Engineer: The target is the toxin RelE from a termite gut metagenome, possibly just one domain: MKYVFGKQFNKDIEKLSKQYLASLLQIVSEVEEAKSIEDIPCKKLVGATKRAYRIRMGDYRITFILFVFDEKTIGFQRILIRGEAYNKEYMRQLLLQEKQSKKDN

The starting design is a 94-residue minibinder: SKKVERILKEVLKNAKKLAKAIKELDKKDKKNPEPKGYKGGGPLNRVKLLIIGLENGMSINEALKFLRFLARKVEDKKIKKMTKKVIKIGEKVN

Modelled complex:
């Protein structure tokens, strides 16, 4: 599958240890080999948009969006520590959803 | 060791040249613009990750693993040749 790195994802990479950078490279290689989302060891991100997913990388979670327009491109969003960044990520996503719901009112 | 440090510097120099060459190749492909808020894709992002990893203490042998994967997957003959050159330099550590 094709992939692109979000702006904040590039910043998150700079905080990783060498061992986790190697793990990330392996995950990116698996995405490159994948034919579809089913070939990627990921789960839907509960409480997020319908196209948000996460990949487990030790104590980190890699979040991505599957783009609607081709369903073959993923946009890497964040590398979050499970405990801290998981809660912050859900809060951020909920706020974005709430802002979008207010536009319909 | 000083030998490993010299090899690492040469690997980094050539990996940066490789990243620049991939970037130039990507500029010529205007048919597939990147989505808003995103930068890079495919081989360029892999080489950028390798450079960051090596600068932050990733071993040369670990980086070679990913360079061999890139050399196998890339179709562009110039980029493949440049990737194999970086691999050859890095293998001197062994």
């Amino acid at each position: 599958m094709k992939y692109v790195f979000g702006k904040q994802f590039n910043k998150d990479i700079e905080k990783l240890s060498k061992q986790y950078l190697a793990s990330l490279l392996q995950i990116v290689s698996e995405v490159e080999e994948a034919k579809s989302i089913e070939d990627i060891p990921c789960k839907k991100l509960v409480g997020a948009t319908k196209r948000a997913y996460r990949i487990r990388m030790g104590d980190y979670r890699i979040t991505f969006i599957l783009f609607v327009f081709d369903e073959k491109t993923i946009g890497f969003q964040r590398i979050l520590i499970r405990g801290e960044a998981y809660n912050k990520e859900y809060m951020r996503q909920l706020l974005l959803q709430e802002k979008q719901s207010k536009k319909d009112n | 060791s000083k030998k490993v440090e010299r090899i690492l510097k040469e690997v980094l120099k050539n990996a940066k040249k490789l990243a620049k060459a991939i970037k130039e190749l990507d500029k010529k492909d205007k048919k597939n613009p990147e989505p808003k808020g995103y930068k890079g894709g495919g081989p360029l992002n892999r080489v950028k990750l390798l450079i960051i990893g090596l600068e932050n203490g990733m071993s040369i042998n670990e980086a070679l693993k990913f360079l061999r994967f890139l050399a196998r997957k890339v179709e562009d003959k110039k980029i493949k040749k440049m990737t194999k050159k970086v691999i050859k330099i890095g293998e001197k550590v062994n």

Where does it sit?

Analyst: Every structure here is predicted, and every binding outcome is inferred from those structures without measurement. Binder loop residues P35 and Y38 lie on the target's strands around V4 and F67. Binder helix 2 covers a hydrophobic patch including target F5, I13, L21, L24 and L25. Helix 3 follows a target helix from L25 to E33.

Engineer: What does K73L do in binder helix 3?

Analyst: It is predicted to be deleterious. The lysine forms a salt bridge with target E33, which leucine cannot make, and the mutant has no reliable pose.

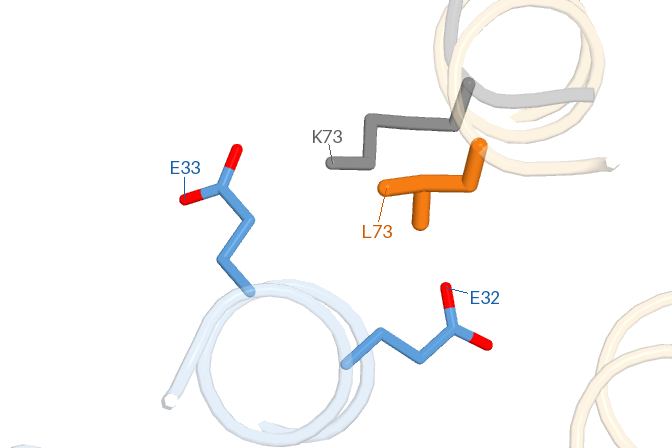
Binder change K73L near target E32 and E33, with the old side chain gray, the new one orange and target residues blue. Only one of the repeated predictions is pictured each time, with dashes for its possible hydrogen bonds; only those that persist from model to model count as bonds in the text.

Engineer: And K73M?

Analyst: This mutant is also predicted to bind worse than the start, and its placement is uncertain. Methionine is long and flexible but uncharged, suggesting that the positive charge matters.

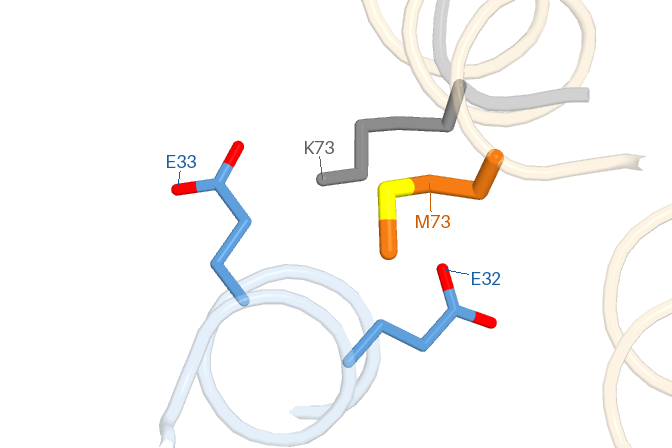
K73M beside target E32 and E33.

Engineer: How about G57W, in the loop after binder helix 2?

Analyst: By the model, it is far less likely to bind. Glycine only grazes target K18, and the mutant cannot be placed with confidence. The turn may need glycine's small size or backbone freedom.

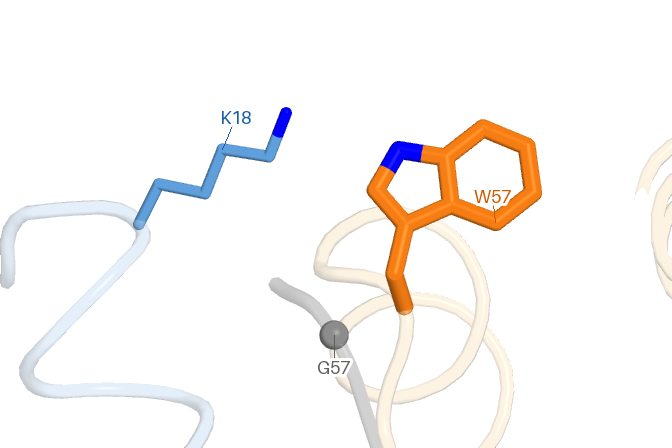
G57W near target K18, with the old binder overlaid on the new pose.

Engineer: What about M58F, next door?

Analyst: It is predicted to bind worse. Methionine rests against target L21, A22 and L25, whereas phenylalanine yields no dependable pose. A rigid ring may fit this surface less easily than a flexible chain.

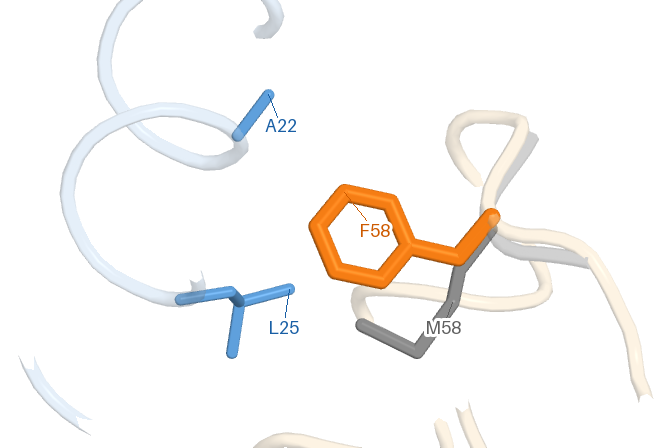
M58F near target A22 and L25, with the old binder overlaid on the new pose.

Engineer: And F69N in binder helix 3?

Analyst: That change is predicted to be deleterious. Phenylalanine covers target S29 and E33. The smaller, polar asparagine probably gives up that packing, though its pose is too uncertain to tell.

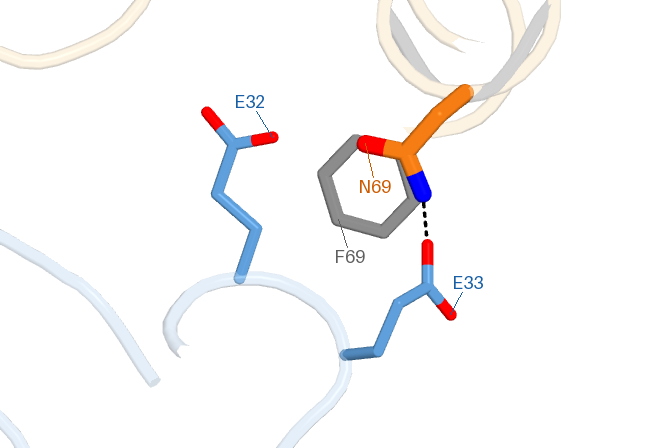
F69N near target E32 and E33, with the old binder overlaid on the new pose.

Engineer: Back in the binder loop, how does M58Q fare?

Analyst: It is less likely to bind, by the model, and has no trustworthy pose. Glutamine is flexible but polar, so flexibility alone seems insufficient against target L21, A22 and L25.

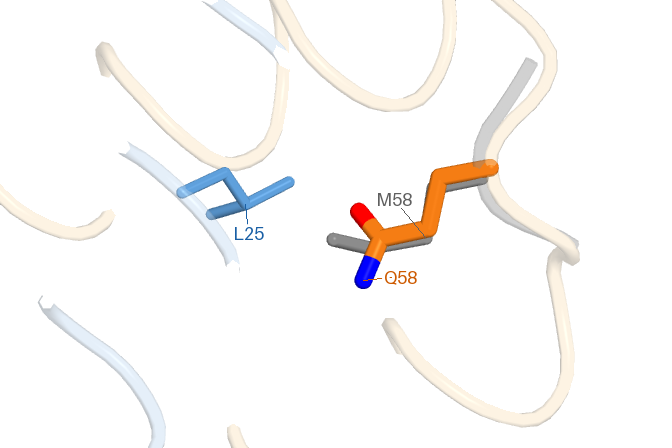
M58Q near target L25, with the old binder overlaid on the new pose.

Engineer: What happens with G37D, in the loop before binder helix 2?

Analyst: It is predicted to be strongly deleterious. Glycine skims target F5, G6 and K7, and with aspartate no clear binding arrangement emerges. A charged side chain may crowd this approach or distort the loop.

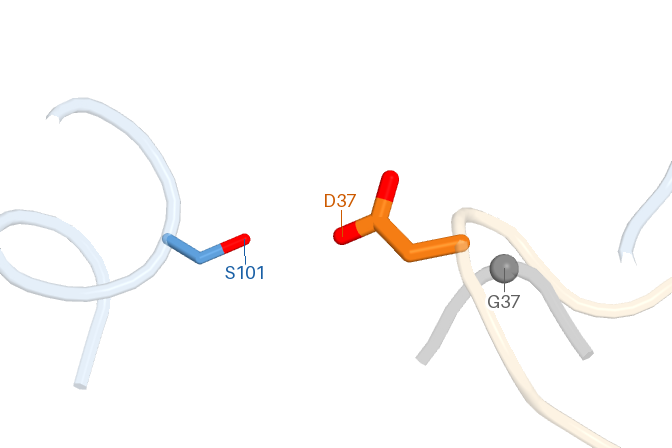
G37D shown with target S101.

Engineer: And N45Y, within binder helix 2?

Analyst: This mutant is predicted to bind worse, so the start remains the incumbent. Asparagine nestles against target Y3 and F5. Tyrosine may be too large, but there is no reliable pose to confirm it.

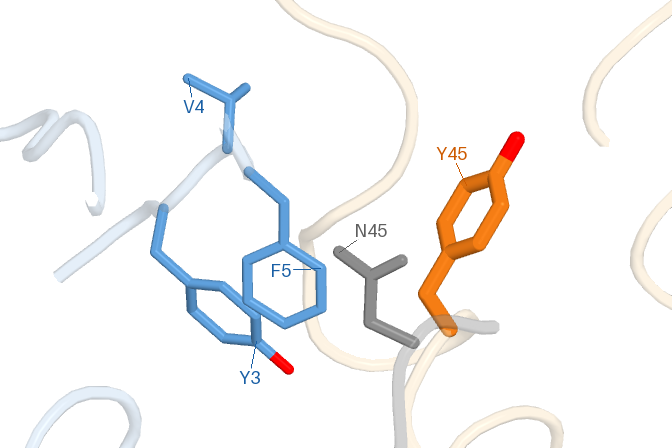
N45Y beside target Y3, V4 and F5.

Engineer: What does R46F do, one residue along?

Analyst: It is predicted to bind far better and becomes the incumbent. Arginine makes a hydrogen bond to target S29 and a salt bridge with E32; phenylalanine instead lies against target L25, V28 and S29. Burying that largely nonpolar surface probably outweighs the lost polar contacts. Elsewhere, binder K73 gains packing against target E32, while binder K39 loses its backbone hydrogen bond with target F5.

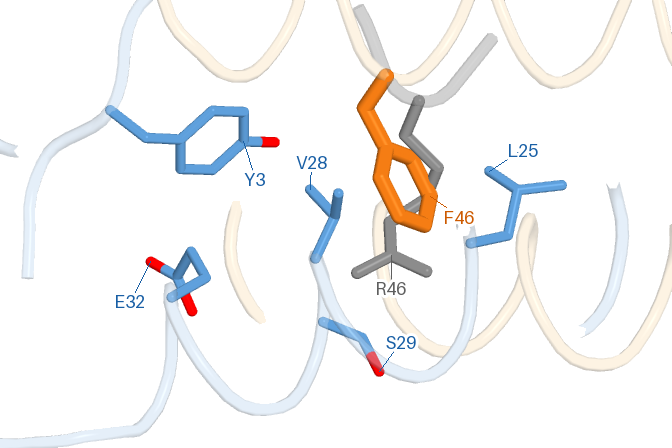
R46F among target Y3, L25, V28, S29 and E32.

Engineer: With F46 carried forward, what about K73E?

Analyst: The model makes it far less likely to bind. The salt bridge with target E33 gives way to a negative charge close to both E32 and E33, which presumably repel it. Binder L49 also loses contact with target F5, and binder F66 with target A22. All three replacements point to a preference for positive charge here.

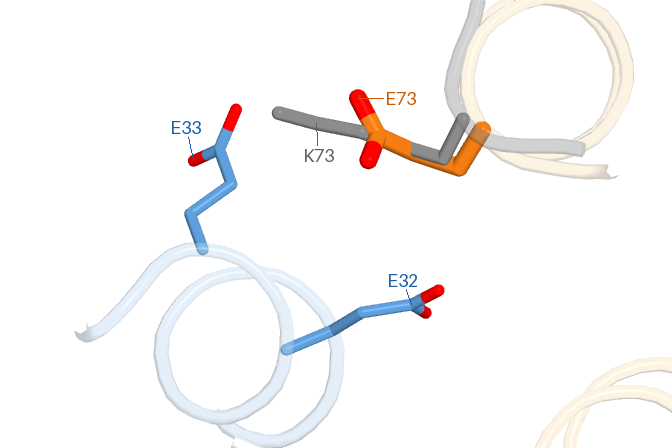
K73E beside target E32 and E33.

Engineer: How about N56K, at the end of binder helix 2?

Analyst: It is predicted to be beneficial, making R46F+N56K the incumbent. Asparagine only brushes target K18 and L21. Lysine lies along target L21 and hydrogen-bonds to the backbone of E14 and L16, probably because its longer chain brings an amino group within reach of their carbonyls. Binder K73 adds a salt bridge with target E32, although binder I52 loses contact with target I13.

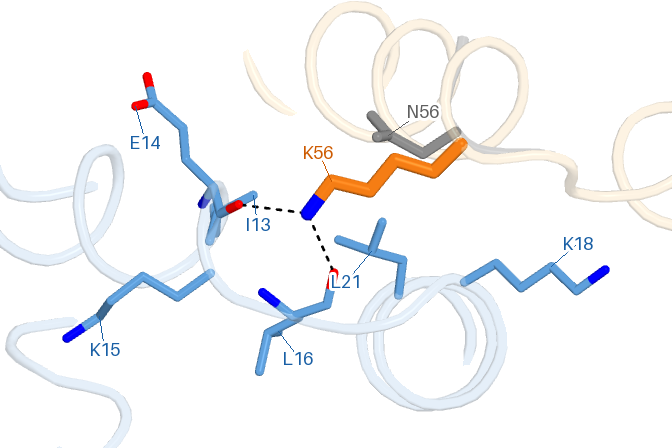
N56K among target I13, E14, K15, L16, K18 and L21.

Engineer: What if F46R restores the binder's arginine in that background?

Analyst: The mutant is predicted to bind far worse. Arginine regains its polar contacts with target S29 and E32 but gives up the ring's packing. Binder K56, M58 and K73 also lose packing against target L21, L25 and E32, respectively. The preference for phenylalanine thus holds in both backgrounds.

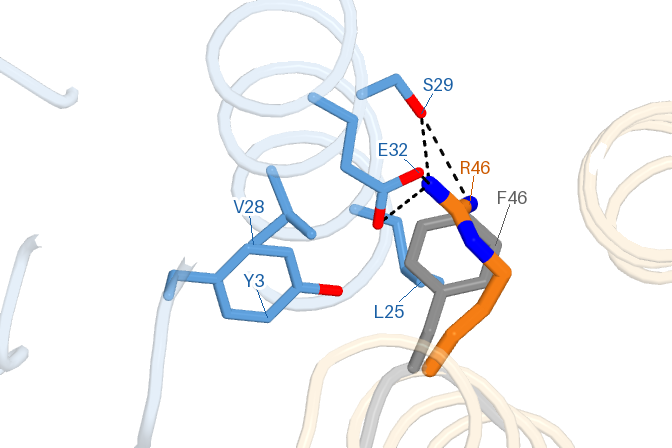
F46R among target Y3, L25, V28, S29 and E32.

Engineer: And K56L on the incumbent?

Analyst: That is predicted to be strongly deleterious. Leucine's side chain cannot hydrogen-bond to the target backbone and makes only glancing contact with L16, K18 and L21. The salt bridge from binder K73 to target E32 disappears too. Lysine's amino group appears to supply something a hydrocarbon cannot.

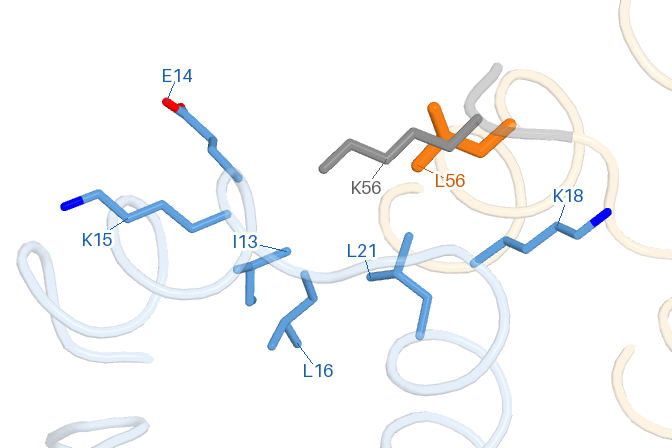
K56L among target I13, E14, K15, L16, K18 and L21.

Engineer: What does K39E do in the loop before binder helix 2?

Analyst: It is predicted to be neutral, so the incumbent stays. Lysine scarcely meets target F5, whereas glutamate pairs with it backbone to backbone, rests on target K7 and hydrogen-bonds to N10. The contacts do not explain why this brings no gain.

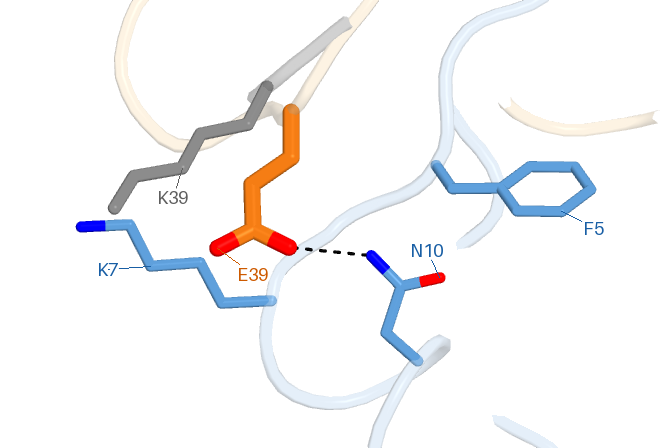
K39E beside target F5, K7 and N10.

Engineer: And its neighbour, Y38H?

Analyst: By the model, it is about as likely to bind, and the change is not kept. Histidine retains tyrosine's contacts with target V4, F5, G6 and F67 and the hydrogen bond to Q77, but loses G75. Binder K36 gains a backbone hydrogen bond to target Q97, and binder I52 meets target I13 again. Either polar ring seems to serve.

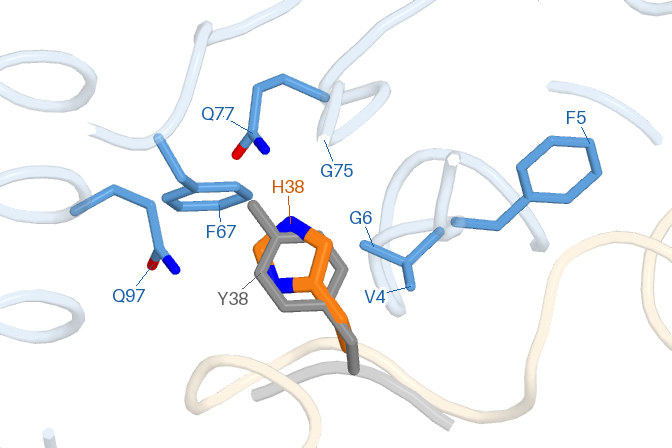
Y38H with target V4, F5, G6, F67, G75, Q77 and Q97.

Engineer: How does G53F fare in binder helix 2?

Analyst: It is predicted to bind far worse. Glycine hardly reaches target L21, while phenylalanine covers L21, A22 and L25. However, binder L50 loses target L25, and binder M58 loses both A22 and L25. The ring appears to displace neighbours that already fill this patch.

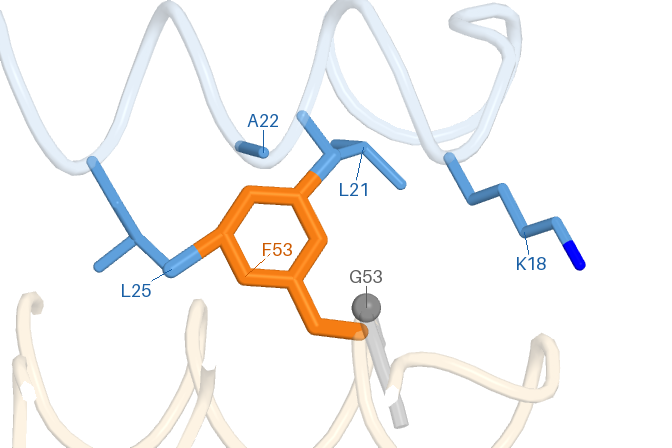
G53F among target K18, L21, A22 and L25.

Engineer: What about G57Y in the loop that follows?

Analyst: This change is predicted to be deleterious. Like glycine, tyrosine only grazes target K18, and binder K73 loses its salt bridge with target E32. Local contacts explain little, but together with G57W this suggests that the turn tolerates large rings poorly.

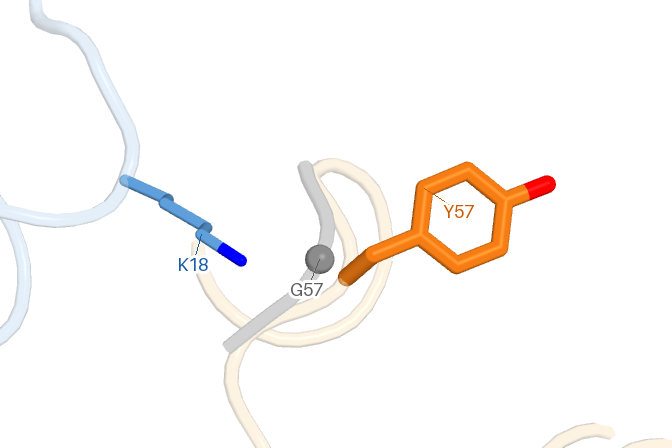
G57Y near target K18.

Engineer: Which design is best overall?

Analyst: R46F+N56K, which is predicted to bind far better than the start and has a confidently modelled interface. Its sequence is: SKKVERILKEVLKNAKKLAKAIKELDKKDKKNPEPKGYKGGGPLNFVKLLIIGLEKGMSINEALKFLRFLARKVEDKKIKKMTKKVIKIGEKVN

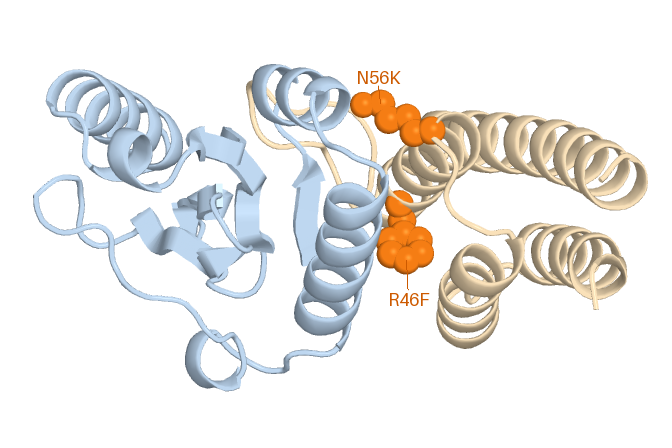
The whole complex, with the target pale blue, the binder pale orange and the side chains changed by R46F+N56K as orange spheres.

Engineer: So what does this target want from a binder?

Analyst: The predictions favor a hydrophobic centre with polar anchors at its edges. Binder F46 covers target L25, V28 and S29, while binder L49, L50, I52, M58 and F66 surround target L21 and L25. At one edge, binder K56 reaches the target backbone at E14 and L16. At the other, binder F69 packs against target E32 and E33, and K73 pairs with their charges. Over the target's strands, binder position 38 accepts tyrosine or histidine, and 39 lysine or glutamate.

On the binder, the predictions favor keeping G37, G53, G57, N45 and the flexible, nonpolar M58. They argue against aspartate at 37, large rings at 45, 53, 57 or 58, arginine at 46, leucine at 56, polar amides at 58 or 69, and removing or reversing the charge at 73.